Ranking nanobody variants against a bacterial DUF4186 protein

The target is a bacterial DUF4186 domain-containing protein.

Target sequence: MDQLFAALAKSTFRGKFHLRAKDLHYLHTKGLPVMREHAADFVGKRLAGAVIANDGKQTPYAGHPVFVAQHATACCCRGCLQKWHGIAQGRLLSNEEQHYIVEVLMRWLNQELSRPSNQGRVRYE

Starting nanobody, numbered sequentially along the chain: QVQLVESGGGVVQPGRSLRLSCAASGFTFSPYYWGWYRQAPGKQRELVASIHEGLGLINYADSVKGRFTISRDNSKNTMYLQMNSLKPEDTAVYYCATGLIGNPSPEYYWGQGTQVTVSS

In silico complex, binder last:
Amino acid sequence: MDQLFAALAKSTFRGKFHLRAKDLHYLHTKGLPVMREHAADFVGKRLAGAVIANDGKQTPYAGHPVFVAQHATACCCRGCLQKWHGIAQGRLLSNEEQHYIVEVLMRWLNQELSRPSNQGRVRYE
Amino acid sequence: QVQLVESGGGVVQPGRSLRLSCAASGFTFSPYYWGWYRQAPGKQRELVASIHEGLGLINYADSVKGRFTISRDNSKNTMYLQMNSLKPEDTAVYYCATGLIGNPSPEYYWGQGTQVTVSS
């Protein structure tokens, strides 16, 4: 997984994705355990199928922190999963593959929370 | 096996206090994330309070700020929620959640819940 994140850091396109204020607020409001549940649900319902209508366009660019994470980590479509993660198109994702994708997404979300610019938005009061 | 056991729930009158506990066991690493969630009938679970140990961040839902305080005792692997000035709208099942450092990524666990009822 470290090699994947090193490669993503070199990509200009993937490196442009960051959580915005609205995404950070949602993430803090829902908490990390719920974000993981949402990530697993989206991967299972939106990516796992063997044949997906509109593959390449199925993950929104905004509206949920997990969507942003999917674009940032190349987990946004089956074509990207094949190119970046070596997960073949044209077949159902295994439970192990779905778990791997969710873990990639959660790692990216935790990395975003660690950014200094994002830490100034957390309020104790 | 990782286990989370909530306690301290009950029936109380408005304006009173309760202290919830969540005892965590069955793991080899200290939790890095603690959260209290609540779920009222017909509603989605909502985060009430959280501690992110790795980031040193504590967060509260707006509806509980100034009334509830989250804390933990890492020597006992126990999280607490002090709930003061309780209101009827605080009535819910309260769940604890914890995040453990896992390999390759964190694992999250949920308790079974403890009922809090605030009514006259």
């Amino acid at each position: 997984m470290d090699q994947l994140f090193a490669a993503l850091a070199k990509s200009t396109f993937r490196g442009k994705f960051h959580l915005r204020a609205k995404d950070l607020h949602y993430l803090h409001t829902k908490g990390l355990p719920v974000m993981r549940e949402h990530a697993a649900d989206f991967v299972g319902k939106r990516l796992a199928g063997a044949v997906i209508a509109n593959d390449g366009k199925q993950t929104p660019y905004a509206g949920h922190p997990v969507f942003v994470a999917q674009h940032a980590t190349a987990c946004c479509c089956r074509g990207c999963l094949q190119k970046w993660h070596g997960i073949a198109q044209g077949r159902l994702l295994s439970n192990e593959e779905q778990h791997y994708i969710v873990e990639v997404l959660m790692r990216w979300l935790n990395q975003e929370l660690s950014r200094p610019s994002n830490q100034g938005r957390v309020r104790y009061e | 096996q990782v286990q989370l056991v909530e306690s301290g729930g009950g029936v109380v009158q408005p304006g009173r206090s309760l202290r919830l506990s969540c005892a965590a066991s069955g793991f080899t690493f200290s939790p890095y994330y603690w959260g209290w969630y609540r779920q009222a009938p017909g509603k989605q679970r909502e985060l009430v309070a959280s501690i992110h140990e790795g980031l040193g961040l504590i967060n509260y839902a707006d509806s509980v700020k100034g009334r509830f305080t989250i804390s933990r005792d890492n020597s006992k692997n126990t999280m607490y929620l002090q709930m003061n000035s309780l209101k009827p709208e605080d009535t819910a099942v309260y769940y604890c959640a914890t995040g453990l450092i896992g390999n390759p990524s964190p694992e999250y666990y949920w308790g079974q819940g403890t009922q809090v009822t605030v009514s006259s």

Every structure and every verdict on binding here comes from computation rather than measurement.

Round 1 tries His52Trp in the binder's CDR2. The starting design, our first incumbent, has no reliable placement on the target, so the histidine's partners are unknown. The mutation is evaluated for its effect on binding, and the predicted call is unfavorable. The variant's placement is also uncertain, leaving the result unexplained.

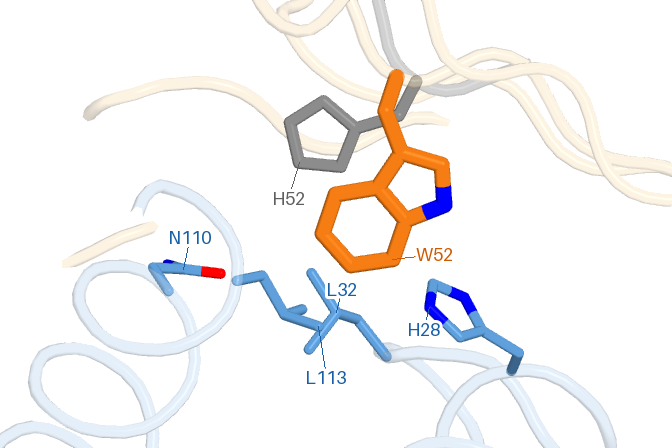
His52Trp near target His28, Leu32, Asn110 and Leu113, with the old side chain gray, the new one orange and target residues blue. Each close-up shows one of several predicted models, with close polar atoms joined by dashes; the text goes by what most predictions agree on, which may be fewer bonds.

Round 2 makes Tyr33Val in CDR1, again without known contacts. It likely disfavors complex formation. Valine offers less surface than tyrosine, but no dependable structure links that to the result.

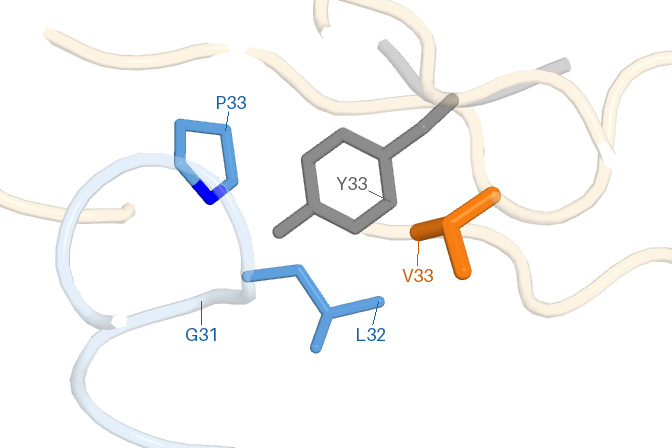
Tyr33Val beside target Gly31, Leu32 and Pro33.

Round 3, Leu57Tyr+Ser105Tyr, adds aromatic rings to CDR2 and CDR3. According to the prediction, the pair makes the binder worse at holding the target. The complex remains ill defined, and neither mutation can be blamed alone.

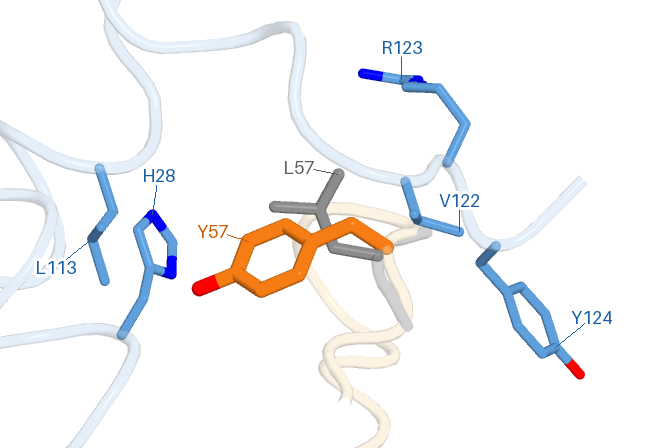
Leu57Tyr with target His28, Leu113, Val122, Arg123 and Tyr124.

Round 4, Asn103Glu+Tyr108Trp, adds a negative charge and enlarges a ring. This pair within the binder's CDR3 is predicted to disfavor binding. No trustworthy contacts show why.

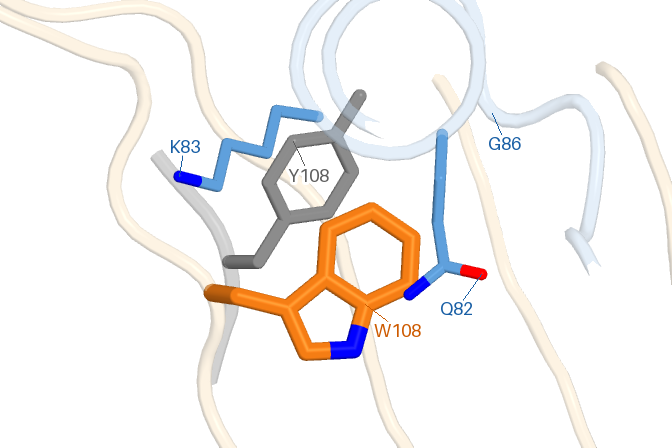
Tyr108Trp near target Gln82, Lys83 and Gly86, with the old binder overlaid on the new pose.

Round 5 lengthens a CDR2 amide through Asn59Gln. When it is introduced, modelled binding is weakened. The geometry is too uncertain to interpret, and the starting design remains the incumbent.

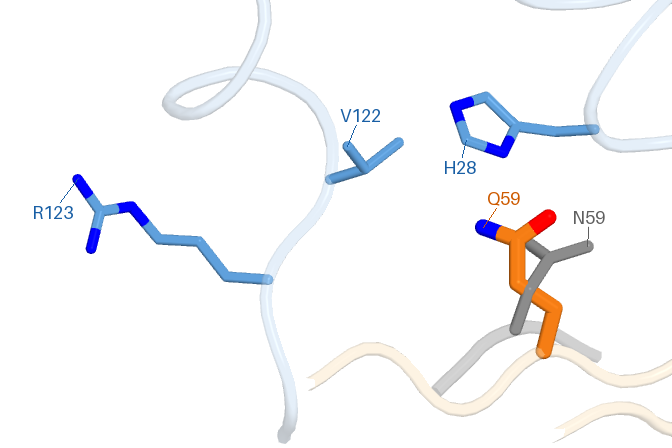
Asn59Gln with target His28, Val122 and Arg123.

Round 6 tries Pro104Val in CDR3, where the proline's partners are unknown. Should this mutation be made, recognition of the target is expected to improve, so it is carried forward. The complex now has a credible arrangement, with the valine just grazing target Glu103. So light a contact suggests that the benefit may come from freeing the backbone from proline's ring.

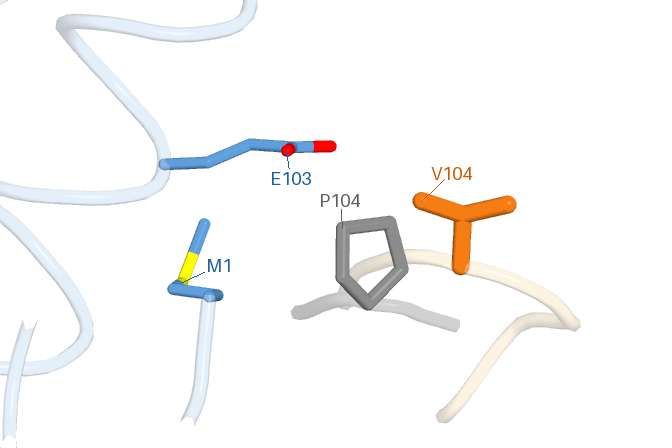
Pro104Val with target Met1 and Glu103.

Round 7, Tyr33Ala, removes a ring that rests against target Leu32 and Pro33. The computed call on binding is strongly unfavorable. The variant can no longer be placed reliably, plausibly because a methyl group cannot cover that nonpolar patch.

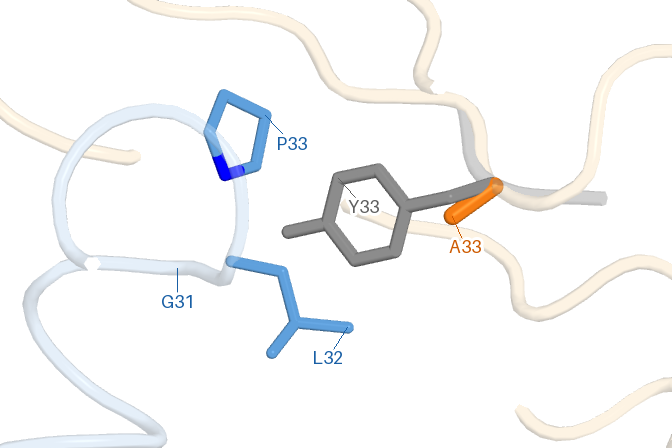
Tyr33Ala overlaid on the earlier design's pose, beside target Gly31, Leu32 and Pro33.

Round 8, Tyr32Met, replaces a CDR1 ring that only brushes target Asn110. It likely favors complex formation, and joins the incumbent. The methionine makes no lasting target contact, but CDR3 shifts. Binder Ile101 meets target Asn110, and binder Pro106 gains a backbone hydrogen bond to target Arg36 and leans on target Met106, which binder Tyr108 leaves. The benefit therefore seems indirect.

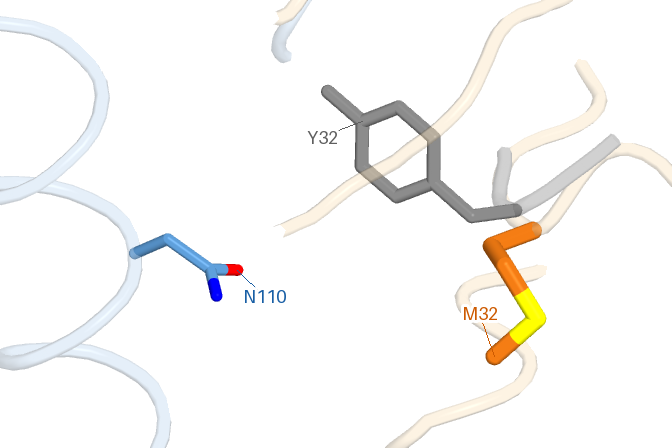
Tyr32Met near target Asn110.

Round 9 tries Tyr33Phe. The tyrosine lies against target Leu32 and Pro33 and now also hydrogen bonds to the backbone of that leucine. According to the prediction, the mutation makes the binder far worse at holding the target, and it is dropped. No dependable arrangement remains. Since phenylalanine lacks only the hydroxyl, the hydrogen bond probably matters greatly.

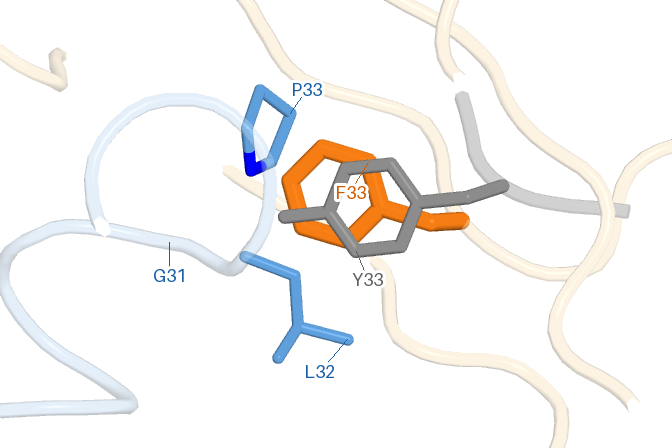
Tyr33Phe beside target Gly31, Leu32 and Pro33.

Round 10 makes the same exchange in CDR3, Tyr108Phe, on a ring nestled against target Leu32, Pro33 and Arg36. At this position it is predicted to favor binding, and it is kept. Phenylalanine retains the same partners, so the contacts do not explain the gain. Perhaps it avoids the cost of burying a hydroxyl that has no bonding partner.

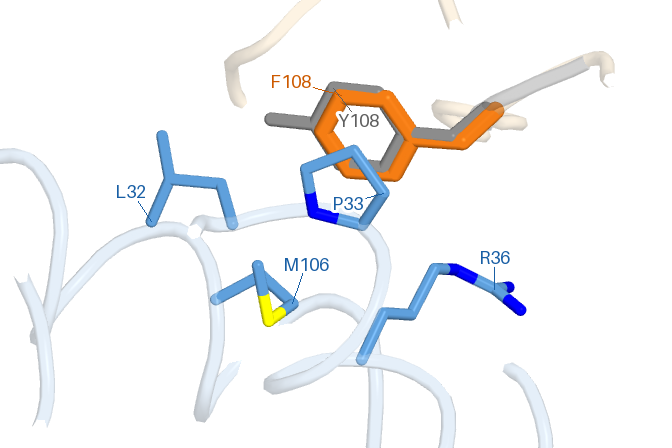
Tyr108Phe among target Leu32, Pro33, Arg36 and Met106.

Round 11, Met32Tyr, restores the original ring where methionine has no regular target partner. When it is introduced into the incumbent, predicted binding is greatly weakened, so methionine stays. The tyrosine skims target Leu32 and Asn110, while binder Glu107 loses a salt bridge to target Arg36. As round 8 suggests, this position may act through the seating of CDR3.

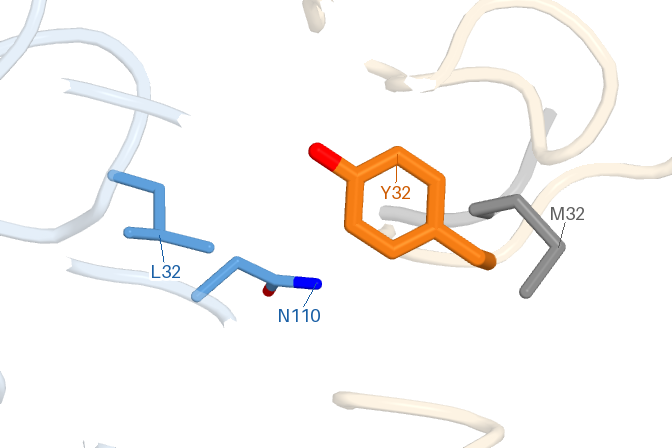
Met32Tyr near target Leu32 and Asn110.

Round 12 combines Tyr33Phe+Leu57Thr. The tyrosine covers target Leu32 and Pro33 and bonds to the backbone there, while binder Leu57 lightly meets target His28. Should both be changed, recognition is expected to deteriorate sharply, so neither is adopted. The variant's placement becomes uncertain. Round 9 indicates that losing the hydroxyl could suffice, leaving threonine's effect unknown.

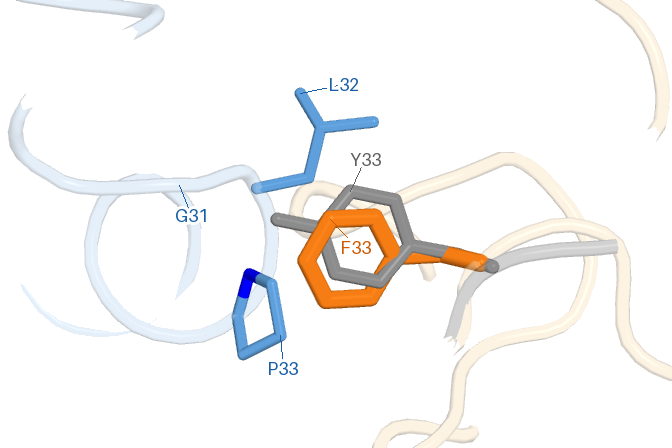
Tyr33Phe overlaid on the earlier design's pose, with target Gly31, Leu32 and Pro33.

Round 13 revisits Tyr33Val, now against the tyrosine's modelled grip on target Leu32 and Pro33. The predicted call on binding is strongly unfavorable. Again no reliable complex emerges. Valine, alanine and phenylalanine all lack the ring-borne hydroxyl that this site appears to need.

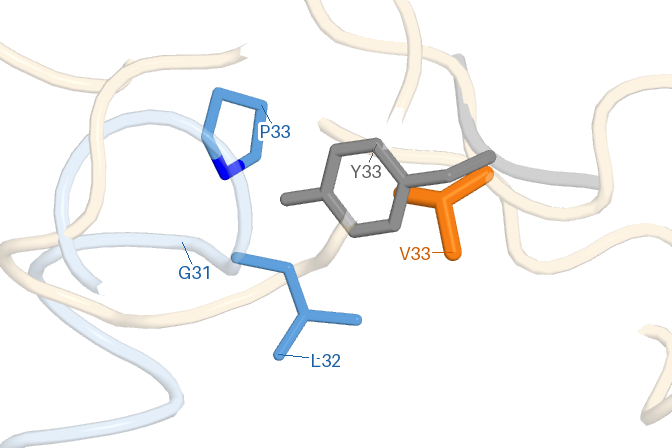
Tyr33Val overlaid on the earlier design's pose, near target Gly31, Leu32 and Pro33.

Round 14 tries Ser105Tyr+Pro106Gly in CDR3. The serine hydrogen bonds to target Glu103, while the proline rests on that glutamate and bonds through its backbone to target Arg36. The pair likely favors complex formation by a large margin, giving a new incumbent. The tyrosine spreads over target Glu103, Met106, Arg107 and Asn110, along one face of a helix. Both new residues make backbone hydrogen bonds to target Glu103, and the bond to target Arg36 survives. Glycine's flexibility may let the ring settle, though this round cannot divide the credit. Ser105Tyr also appears in the losing pair of round 3, so its setting may matter.

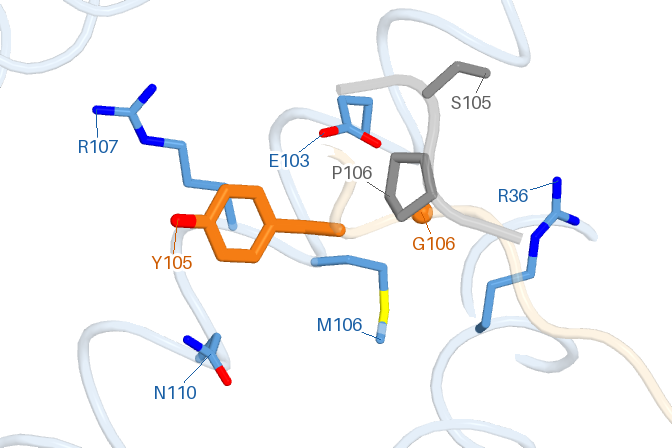
Ser105Tyr+Pro106Gly with target Arg36, Glu103, Met106, Arg107 and Asn110.

Round 15, His52Thr, replaces a side chain that hydrogen bonds to target Asn110. According to the prediction, the binder becomes far worse at holding the target, so histidine stays. Threonine finds no consistent partner, and a new contact between binder Ile58 and target Tyr124 does not compensate. Threonine is probably too short for the bond, while the tryptophan of round 1 may be too bulky.

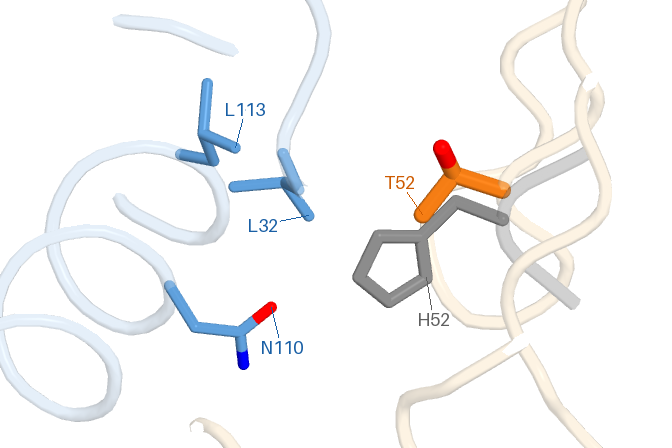
His52Thr near target Leu32, Asn110 and Leu113.

Round 16 pairs Leu55Ile+Glu107Ser. The CDR2 leucine sits against target Leu113 and Ser114, and the CDR3 glutamate hydrogen bonds to target His99. Within these loops the pair has a roughly neutral predicted influence on binding, and the incumbent stands. Isoleucine keeps the same partners, while serine loses contact. The bond may be dispensable, unless the two mutations offset each other.

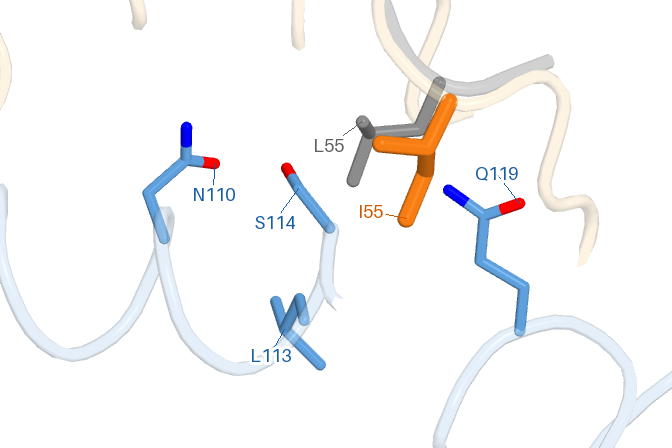
Leu55Ile with target Asn110, Leu113, Ser114 and Gln119.

Round 17, Tyr105Gln, exchanges the ring lying across target Glu103, Met106, Arg107 and Asn110 for a flexible amide. When it is introduced, computed binding is greatly weakened, and it is rejected. Glutamine holds no persistent contact, and binder Gly106 loses its bond to target Glu103. Binder Ile101 settles against target Leu32, Met106 and Asn110 without making up the loss. This single change suggests that the tyrosine both covers the helix and steadies the neighboring backbone.

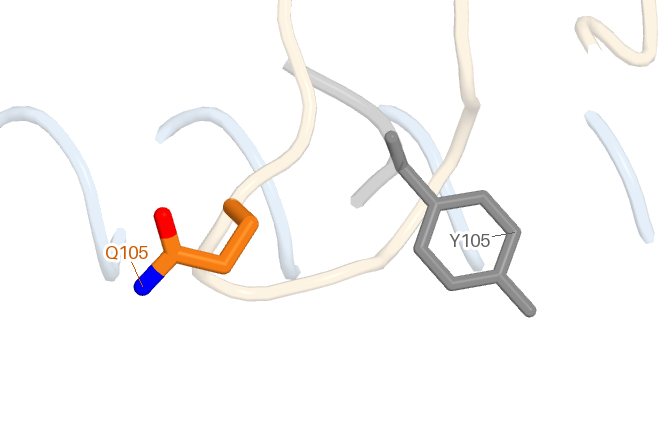
Tyr105Gln with the old binder overlaid on the new pose and no target residue near enough to draw.

The best design overall is the incumbent from round 14, carrying Tyr32Met+Pro104Val+Ser105Tyr+Pro106Gly+Tyr108Phe. Its predicted binding is far better than that of the start, and its interface is modelled with confidence.

Final sequence: QVQLVESGGGVVQPGRSLRLSCAASGFTFSPMYWGWYRQAPGKQRELVASIHEGLGLINYADSVKGRFTISRDNSKNTMYLQMNSLKPEDTAVYYCATGLIGNVYGEFYWGQGTQVTVSS

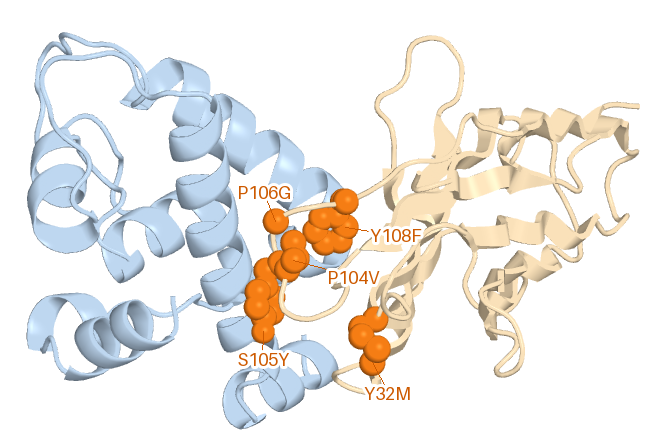
The whole final complex, with the target pale blue, the binder pale orange and side chains that differ from the start as orange spheres.

The predictions favor a binder that covers two helical patches on this target. Around target Leu32, Pro33 and Arg36, they prefer tyrosine at binder position 33, apparently for its hydroxyl, and phenylalanine over tyrosine at 108. Binder Leu100 and the framework residues Tyr37, Leu47 and Trp110 extend this surface, and binder Arg45 forms a salt bridge with target Glu37, although none of these is tested by mutation.

Along the helix from target Glu103 to Ser114, the predictions favor tyrosine at binder position 105 beside glycine at 106, with a hydrogen-bonding histidine at 52. Leucine or isoleucine appears acceptable at binder position 55, and Glu107 seems less critical. Binder Met32 and Val104 are preferred despite little direct contact, perhaps because they let CDR3 settle. The changes to avoid in the binder are replacing Tyr33 or His52, restoring tyrosine at 32 or proline at 104, and trading the ring at 105 for a flexible polar side chain.